Nanobody substitutions at the surface of an HPF/RaiA protein

The target is an HPF/RaiA family ribosome-associated protein from Alphaproteobacteria.

Target sequence: MFIQIHADNQIPSDNDRDTRLEEQIRQRLARFEGRITDVEVHVSDINGPRGGNADLRCSMEARINGIPPVAAIDEGNNIDRAVIGAAKKVVRAIDHQLGKLGDRKGH

Starting nanobody, numbered sequentially rather than by an antibody scheme: QVQLVETGGGLVQAGGSLRLSCAASGRTFSIIYMAWFRQAPGTEREFVALILWAGATIYADSVKGRFVISRDNDKNMAYLQMNSLKSEDTAIYYCGASTASDVSGYDRPENVNYWGQGTQVTVSS

A model of the two together, with the target as the first chain:
């Protein structure tokens, strides 16, 4: 799978961080490696409420062979937390879509 | 919190084209996808298309190959280019936005958090 990480202009570029984040994402998505073609990751600094514990947002989109694309959002007080949280939600979204293919609800 | 305004509806002959626009304002950073739904008289609101932040799209089978959804993230705009219009495309078209943490259930109107006012599209024979 191809993983691309995009950060807002206010987040400094950091190749070591991006390599670490890519490895973490790949590890979490590993059981879907044969099905996922692309993962697009967008990290932004959010203008949330004052004094919040979360000031980073990650949006993660995955394109998957044979099912509709999935996306998830999470937030955190650092980039790793936001990215890992979004990846966990992407895993659940893929499992949910694959469950729908195996077990149809209602007729 | 999030406001959506549609423009671009109108009357068009079968085989023609229209482009709908949806402007989002307010707390737009929380939106996971923008979507178009439509409702014809006597029917339920049905999914048409959605677009994710990075541009991945999902289309209803009835519009694949004829409609193209796109977005401009800097302007918080979504667009629906409708080509080869048919009389069965006549409906009120609604822009929707979801703030859910994922896109499961995207084709269900009850999972959309914010709606625009709707814009009428009428396709004449």
């Amino acid at each position: 799978m191809f993983i691309q990480i995009h950060a807002d202009n206010q987040i400094p570029s950091d190749n070591d961080r991006d390599t670490r984040l890519e490895e973490q994402i790949r590890q979490r998505l590993a059981r879907f490696e044969g099905r996922i073609t692309d993962v697009e990751v967008h990290v932004s600094d959010i203008n949330g409420p004052r004094g919040g514990n979360a000031d980073l947002r990650c949006s993660m989109e995955a394109r998957i062979n044979g099912i509709p694309p999935v996306a998830a959002i999470d937030e955190g007080n650092n980039i790793d937390r936001a990215v890992i949280g979004a990846a966990k939600k992407v895993v659940r979204a893929i499992d949910h879509q694959l469950g729908k293919l195996g077990d149809r609800k209602g007729h | 919190q999030v406001q959506l305004v549609e423009t671009g509806g109108g009357l068009v002959q079968a085989g023609g084209s229209l482009r709908l626009s949806c402007a989002a304002s307010g707390r737009t950073f929380s939106i996971i996808y923008m979507a178009w739904f439509r409702q014809a008289p006597g029917t339920e609101r049905e999914f048409v298309a959605l677009i994710l932040w990075a541009g991945a799209t999902i289309y209803a089978d009835s519009v694949k190959g004829r409609f193209v959804i796109s977005r401009d993230n800097d302007k918080n705009m979504a667009y629906l280019q409708m080509n080869s219009l048919k009389s069965e495309d006549t409906a009120i078209y609604y822009c929707g936005a979801s703030t859910a943490s994922d896109v499961s259930g995207y084709d269900r109107p009850e999972n959309v958090n914010y709606w625009g006012q709707g814009t009428q599209v009428t396709v004449s024979s």

All structures and outcomes here are computed predictions, not measurements, and real binding may differ.

The first mutant of the binder is Leu52Val + Tyr106Met. Leu52, in CDR2, rests on target Glu61 and Ala71, while Tyr106, in CDR3, grazes target Pro68 and Gln97. The pair is expected to hurt badly, so the starting design remains the incumbent, the best so far. No reliable pose emerges, leaving no contacts to interpret.

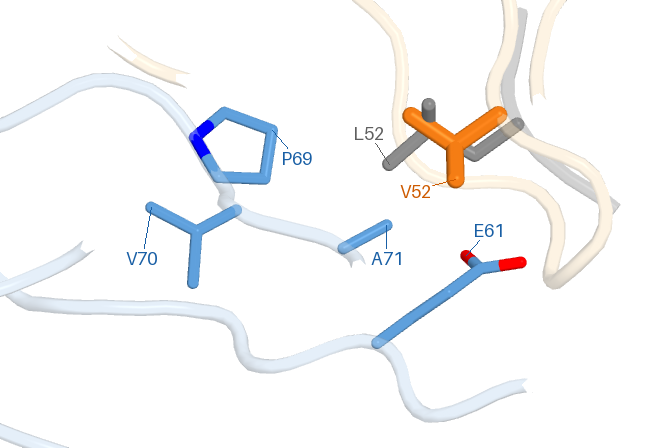
Leu52Val overlaid on the incumbent's pose near target Glu61 and Ala71, with the old side chain gray, the new one orange and target residues blue. Throughout, dashed lines are the polar contacts of just the one model drawn; only those that persist from model to model count as bonds in the text.

Next is Ile32Met + Trp53Arg. Ile32, in CDR1, lies along the target strand from Ala71 to Ile73, and Trp53, in CDR2, sits against target His42 and makes a backbone hydrogen bond to Glu61. This is expected to hurt. Met32 keeps the strand contacts and Arg53 the hydrogen bond, but the His42 packing goes, and binder Val103 releases target Val70 and Ala71. Losing the broad aromatic ring may be part of the cost.

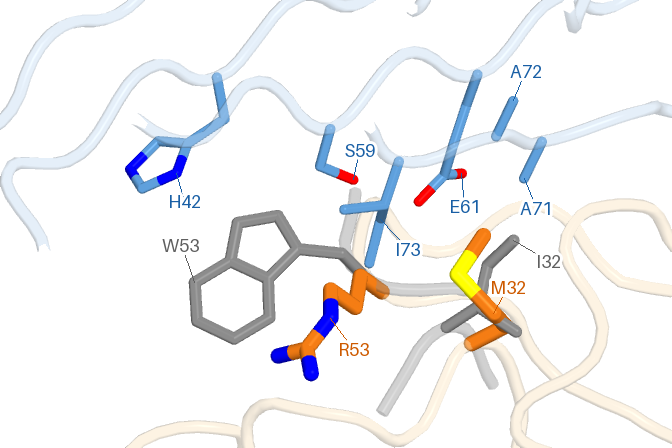
Ile32Met + Trp53Arg with target His42, Glu61 and Ala71 to Ile73.

Leu52Phe + Tyr106Arg again replaces the leucine on target Glu61 and Ala71 and the tyrosine near target Pro68 and Gln97. It is expected to hurt severely. The binder cannot be placed with confidence, so the cause stays open.

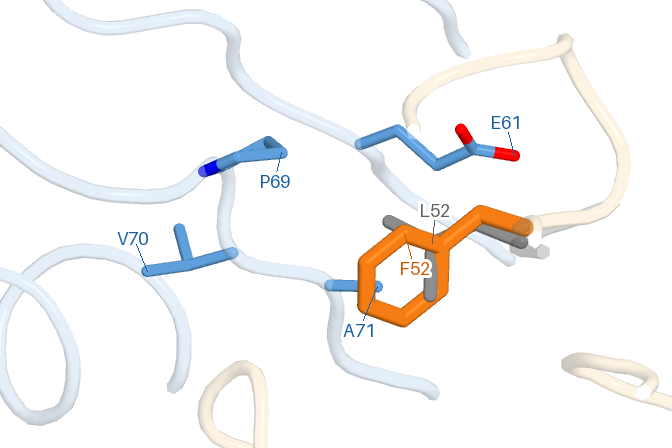
Leu52Phe beside target Glu61 and Pro69 to Ala71.

In Ile58Trp + Ser101Asp, the CDR2 isoleucine touches target loop residues Pro68 and Pro69, while the CDR3 serine touches target Lys89 and pairs backbones with Ile73. These substitutions are expected to help, and the mutant becomes the incumbent. Trp58 covers the target loop from Gly66 to Pro69. Asp101 keeps the backbone bond and adds a salt bridge to Lys89, and binder Ala56 and Gly105 gain backbone hydrogen bonds to target Glu61 and Gln97, respectively. Wider packing and charge pairing could both contribute.

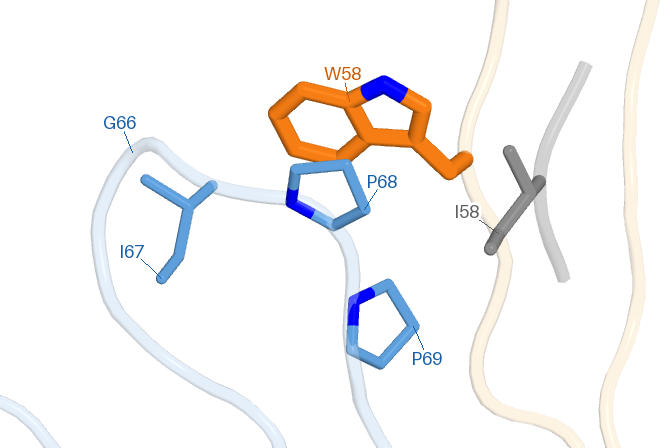
Ile58Trp at target Gly66, Ile67, Pro68 and Pro69.

Leu52Ile + Asp101Leu alters the leucine, now against target Glu61, Pro69 and Val70, and the aspartate paired with target Lys89. The change is expected to hurt greatly, and no trustworthy pose results. Leucine cannot form the salt bridge, but earlier branching of the side chain at 52 may matter too.

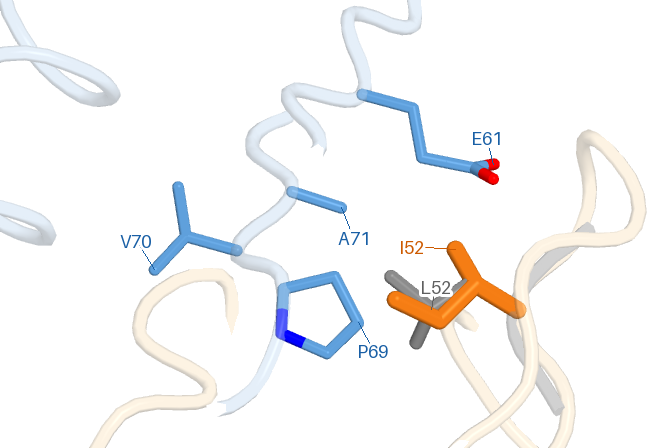
Leu52Ile overlaid on the incumbent's pose, with target Glu61 and Pro69 to Ala71.

Phe29Leu + Arg108Ile removes a CDR1 ring lying on target Arg57 and a CDR3 positive charge close to target Arg104. Little difference is expected, and the incumbent stays. Leu29 only brushes Arg57, as Ile108 does target Lys100. Relief of repulsion might offset lost packing, or neither may matter much.

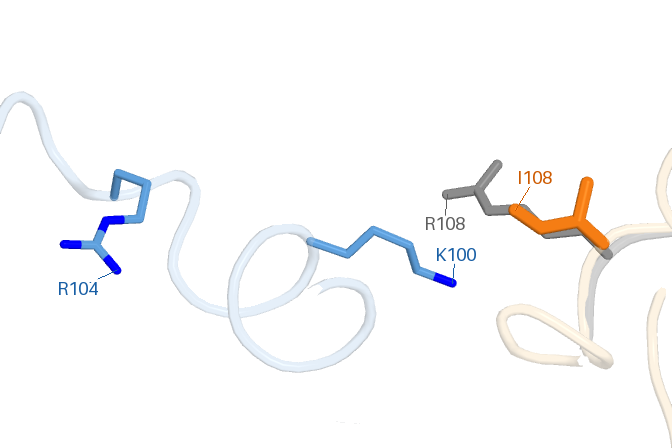
Arg108Ile near target Lys100 and Arg104.

Ile32Phe + Leu52His puts rings in place of the isoleucine on target Ala71 and Ile73 and the leucine on target Glu61, Pro69 and Val70. Together they are expected to hurt badly. Crowding is plausible, though there is no dependable pose to show it.

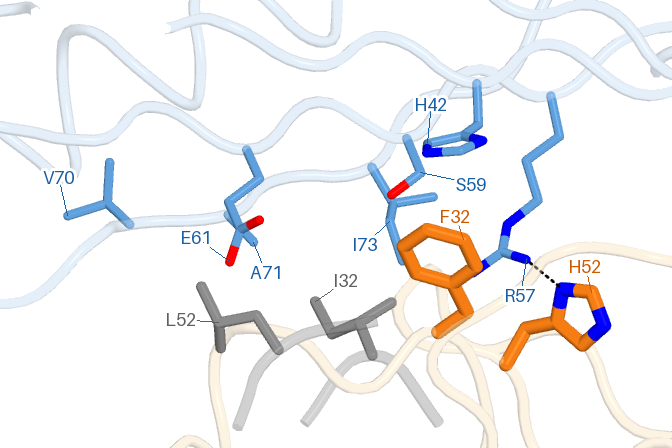
Ile32Phe + Leu52His with target Glu61, Val70, Ala71 and Ile73.

Leu52Trp + Thr57Ser enlarges that same leucine and trims a CDR2 threonine that skims target Pro69. This mutant is expected to hurt severely. Its placement is uncertain, and the bulky tryptophan is a likelier cause than the conservative serine.

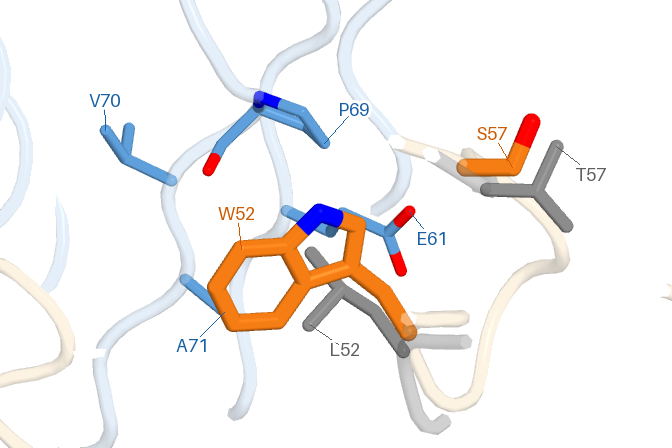
Leu52Trp + Thr57Ser beside target Glu61 and Pro69 to Ala71.

Phe29Trp + Leu52Lys changes the ring on target Arg57 and the leucine next to target Glu61. It is expected to hurt greatly. Lysine could in principle pair with the glutamate, but no credible pose appears, so an opposite charge nearby is no guarantee of a gain.

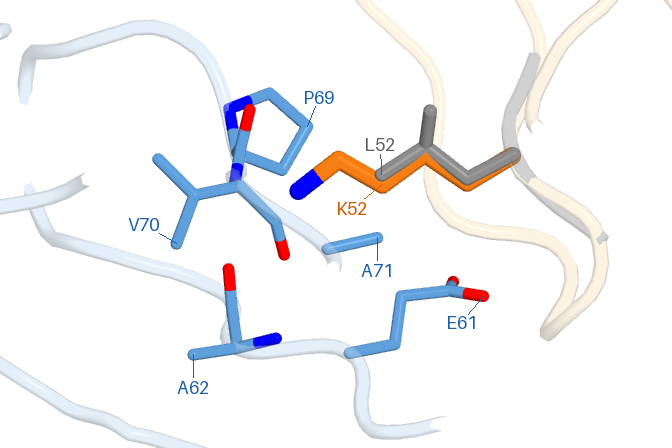
Leu52Lys overlaid on the incumbent's pose near target Glu61, Ala62 and Pro69.

Leu52Gly + Trp58Tyr deletes the side chain on target Glu61, Pro69 and Val70 and shrinks the ring spanning target Gly66 to Pro69. The combination is expected to hurt. A pose survives, however, in which Gly52 hardly meets Glu61 and binder Tyr33 now lies on Pro69, hydrogen bonding to the backbone there and at Val70. Tyr58 reaches only Ile67 and Pro68, and this reduced coverage may explain the decline.

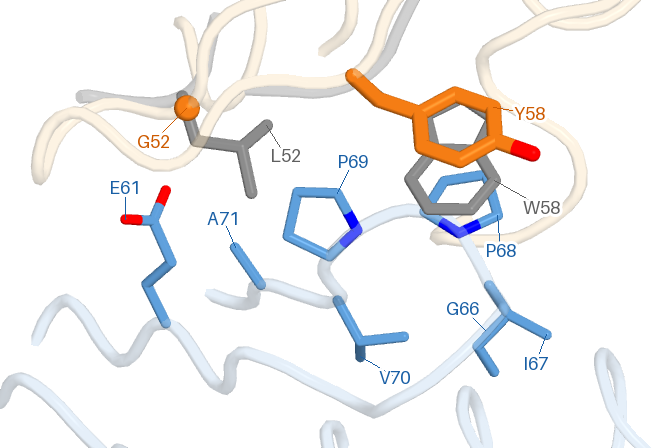
Leu52Gly + Trp58Tyr with target Glu61 and Gly66 to Ala71.

In Leu50Trp + Ser104Leu, the CDR2 leucine lightly touches target Pro69 and the CDR3 serine sits on target helix residue Ala93. Enlarging both is expected to hurt. Trp50 packs against target Pro68 and Pro69, and Leu104 adds target His96, but binder Trp58 leaves target Gly66 and binder Gly105 loses its bond to target Gln97. The added bulk seems to unsettle existing contacts.

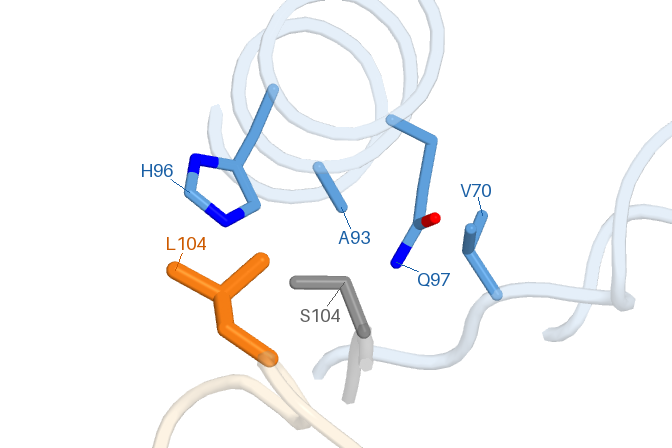
Ser104Leu among target Val70, Ala93, His96 and Gln97.

Leu50Ile + Asp101Glu reshapes the leucine near target Pro69 and lengthens the acid that engages target Lys89 and Ile73. These conservative substitutions are expected to hurt. Ile50 makes no lasting contact. Glu101 retains the salt bridge but loses the backbone bond to Ile73, and binder Gly105 detaches from target Gln97, suggesting that reach matters as well as charge.

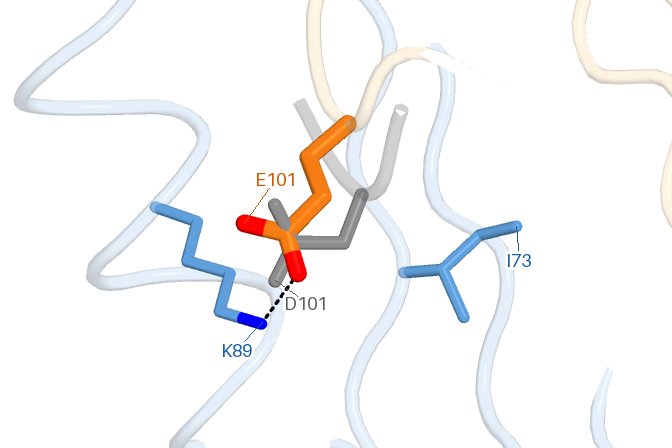
Asp101Glu with target Ile73 and Lys89.

Ile32Leu + Leu52Gly swaps the isoleucine on target Ala71 and Ile73 for its isomer and removes the side chain on target Glu61, Pro69 and Val70. This is expected to help, and both substitutions enter the incumbent. Leu32 adds target Ala72, while binder Tyr33 settles onto Pro69 and Val70, although the backbone pairing of CDR3 with Ala71 and Ile73 is lost. Tyr33 engages in both glycine mutants, so the site may suit either a closely fitted leucine or a gap that lets the ring approach.

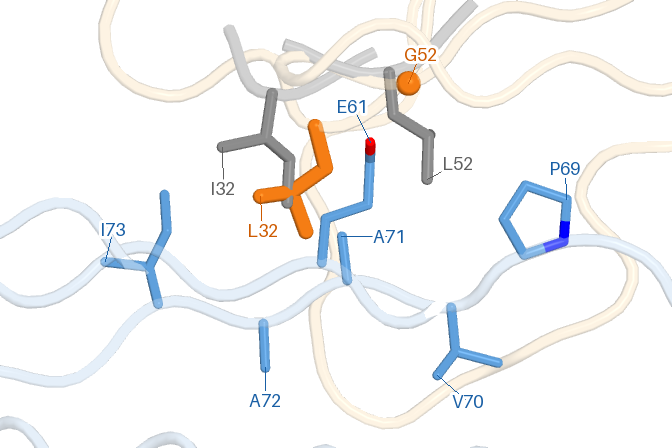
Ile32Leu + Leu52Gly with target Glu61 and Pro69 to Ile73.

Leu32Trp + Ala54Gly changes the leucine on target Ala71 to Ile73 and a CDR2 alanine that touches target Glu40 and Glu61, with a backbone bond to the latter. The pair is expected to hurt badly. Without a reliable pose, excess bulk at 32 and a more flexible CDR2 are only guesses.

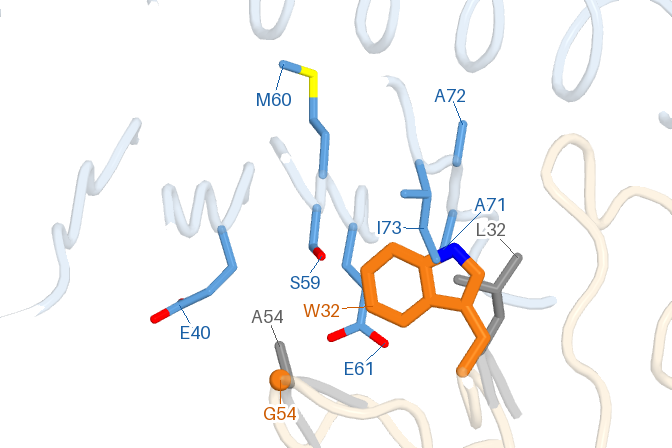
Leu32Trp + Ala54Gly near target Glu40, Glu61 and Ala71 to Ile73.

Now consider Tyr33Phe + Ala56Gly. The CDR1 tyrosine covers target Pro69 to Ala71 and hydrogen bonds to their backbone, and the CDR2 alanine touches target Glu61, Arg63 and Pro69. Trimming both is expected to help, giving a new incumbent. Phe33 keeps the packing without the hydroxyl, Gly56 keeps only a backbone bond to Glu61, and binder Ala54 gains one to Arg63. The hydroxyl appears dispensable, and glycine may let CDR2 seat better.

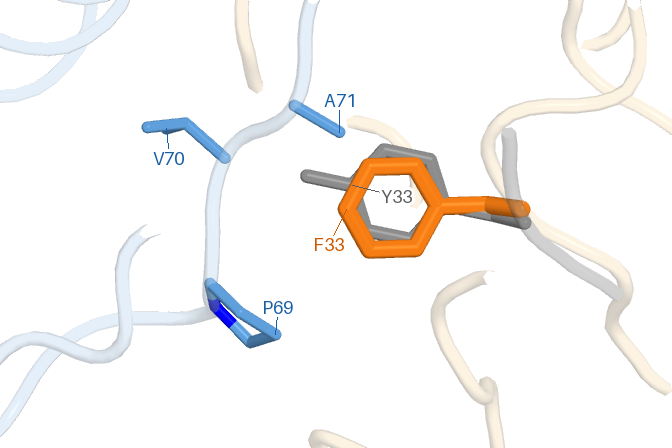
Tyr33Phe against target Pro69, Val70 and Ala71.

Leu50Phe + Trp58Glu replaces the leucine now resting on target Pro69 and the tryptophan over target Gly66 to Pro68. It is expected to hurt severely. No convincing pose is found. A carboxylate probably suits this nonpolar loop poorly, though the larger residue at 50 may share the blame.

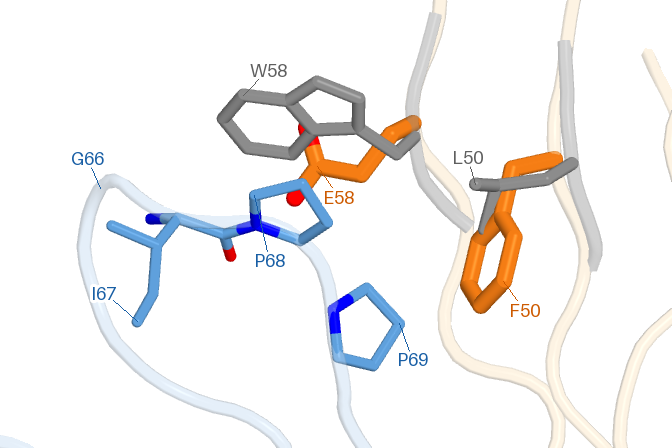
Leu50Phe + Trp58Glu overlaid on the incumbent's pose at target Gly66 to Pro69.

Phe33Tyr + Trp58Tyr alters the rings on target Pro69 to Ala71 and Gly66 to Pro68, respectively. The two tyrosines are expected to hurt. Tyr33 regains bonds to the backbone of Pro69 and Ala71, while Tyr58 again misses Gly66. The bonds may not repay the cost of burying a hydroxyl and covering less of the loop.

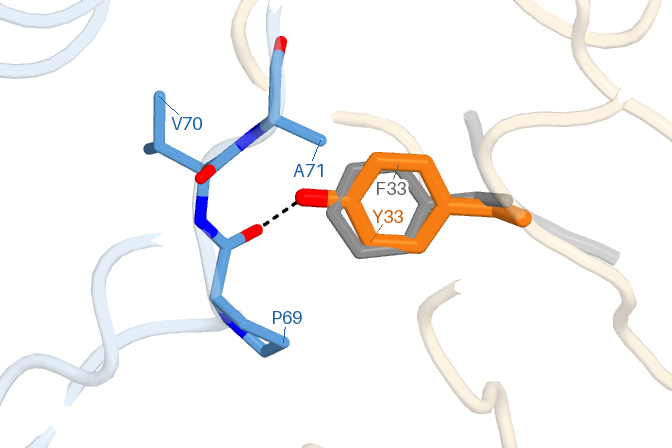
Phe33Tyr beside target Pro69, Val70 and Ala71.

Val103Ile + Tyr106Asn concerns two CDR3 residues with glancing contacts, the valine at target Ala93 and His96 and the tyrosine at target Pro69 and Ala71. It is expected to make little difference and is not carried forward. Ile103 grazes Ala71, Asn106 finds no stable partner, and binder Ser104 picks up Ala93. Both substituted side chains seem peripheral here.

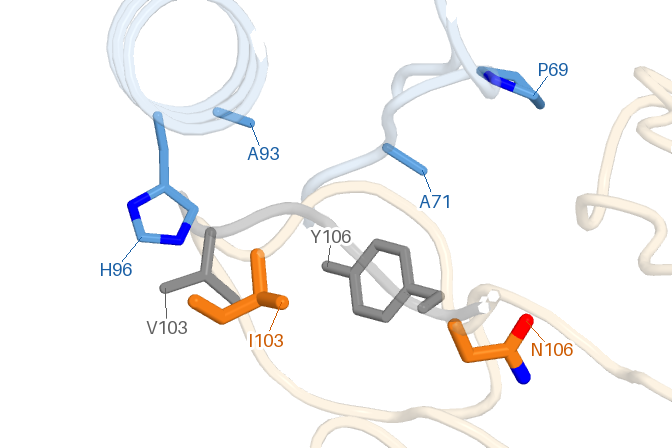
Val103Ile + Tyr106Asn with target Pro69, Ala71, Ala93 and His96.

Leu32Tyr + Gly55Tyr enlarges the leucine on target Ala71 to Ile73 and a CDR2 glycine just within reach of target Glu61 and Arg63. This mutant is expected to hurt greatly. Tyr32 holds only Ile73, and Tyr55 merely brushes Glu61. Binder Phe29 and Trp53 lose target Arg57 and Val41, respectively, and the salt bridge to target Lys89 breaks, as though the added rings push the binder out of position.

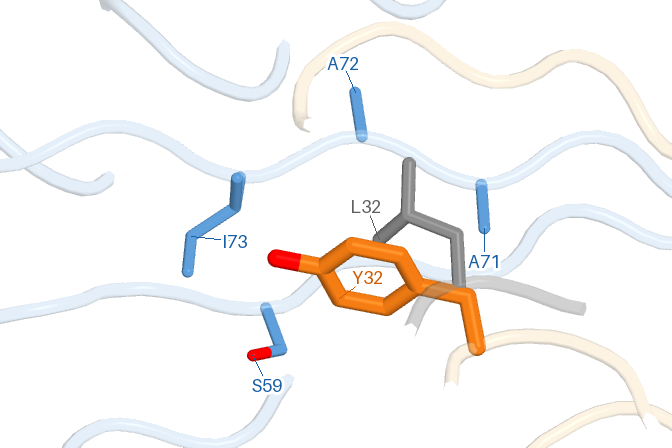
Leu32Tyr near target Ser59 and Ala71 to Ile73.

The best design overall is Ile32Leu + Tyr33Phe + Leu52Gly + Ala56Gly + Ile58Trp + Ser101Asp. Together these substitutions are expected to help greatly relative to the start, and the interface is predicted with confidence.

Final sequence: QVQLVETGGGLVQAGGSLRLSCAASGRTFSILFMAWFRQAPGTEREFVALIGWAGGTWYADSVKGRFVISRDNDKNMAYLQMNSLKSEDTAIYYCGASTADDVSGYDRPENVNYWGQGTQVTVSS

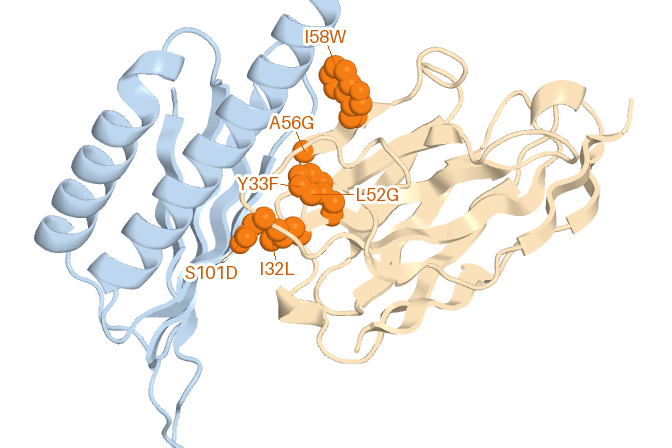
The final complex, with the target pale blue, the binder pale orange and side chains that differ from the start as orange spheres.

Because substitutions come in pairs, preferences at single positions are inferences. The predictions favor nonpolar cover along the target from Gly66 to Ile73. In the binder, that means a broad tryptophan at 58 over the loop, phenylalanine at 33 on target Pro69 to Ala71, and a medium aliphatic side chain such as leucine at 32 on the strand. They favor a compact CDR2, with glycine at 52 and 56, backbone hydrogen bonds to target Glu61 and Arg63, and Trp53 spread across the target strands bearing His42 and Glu61. In CDR3, they favor a short acid at 101 facing target Lys89, along with small residues at 104 and 105 that hydrogen bond to target Gln97.

The predictions disfavor mutants carrying aromatics at binder position 32, any tested replacement for Leu52 except glycine, smaller or charged replacements for either interface tryptophan, or extra bulk at 50, 55 or 104. Binder positions 103, 106 and 108 appear more forgiving.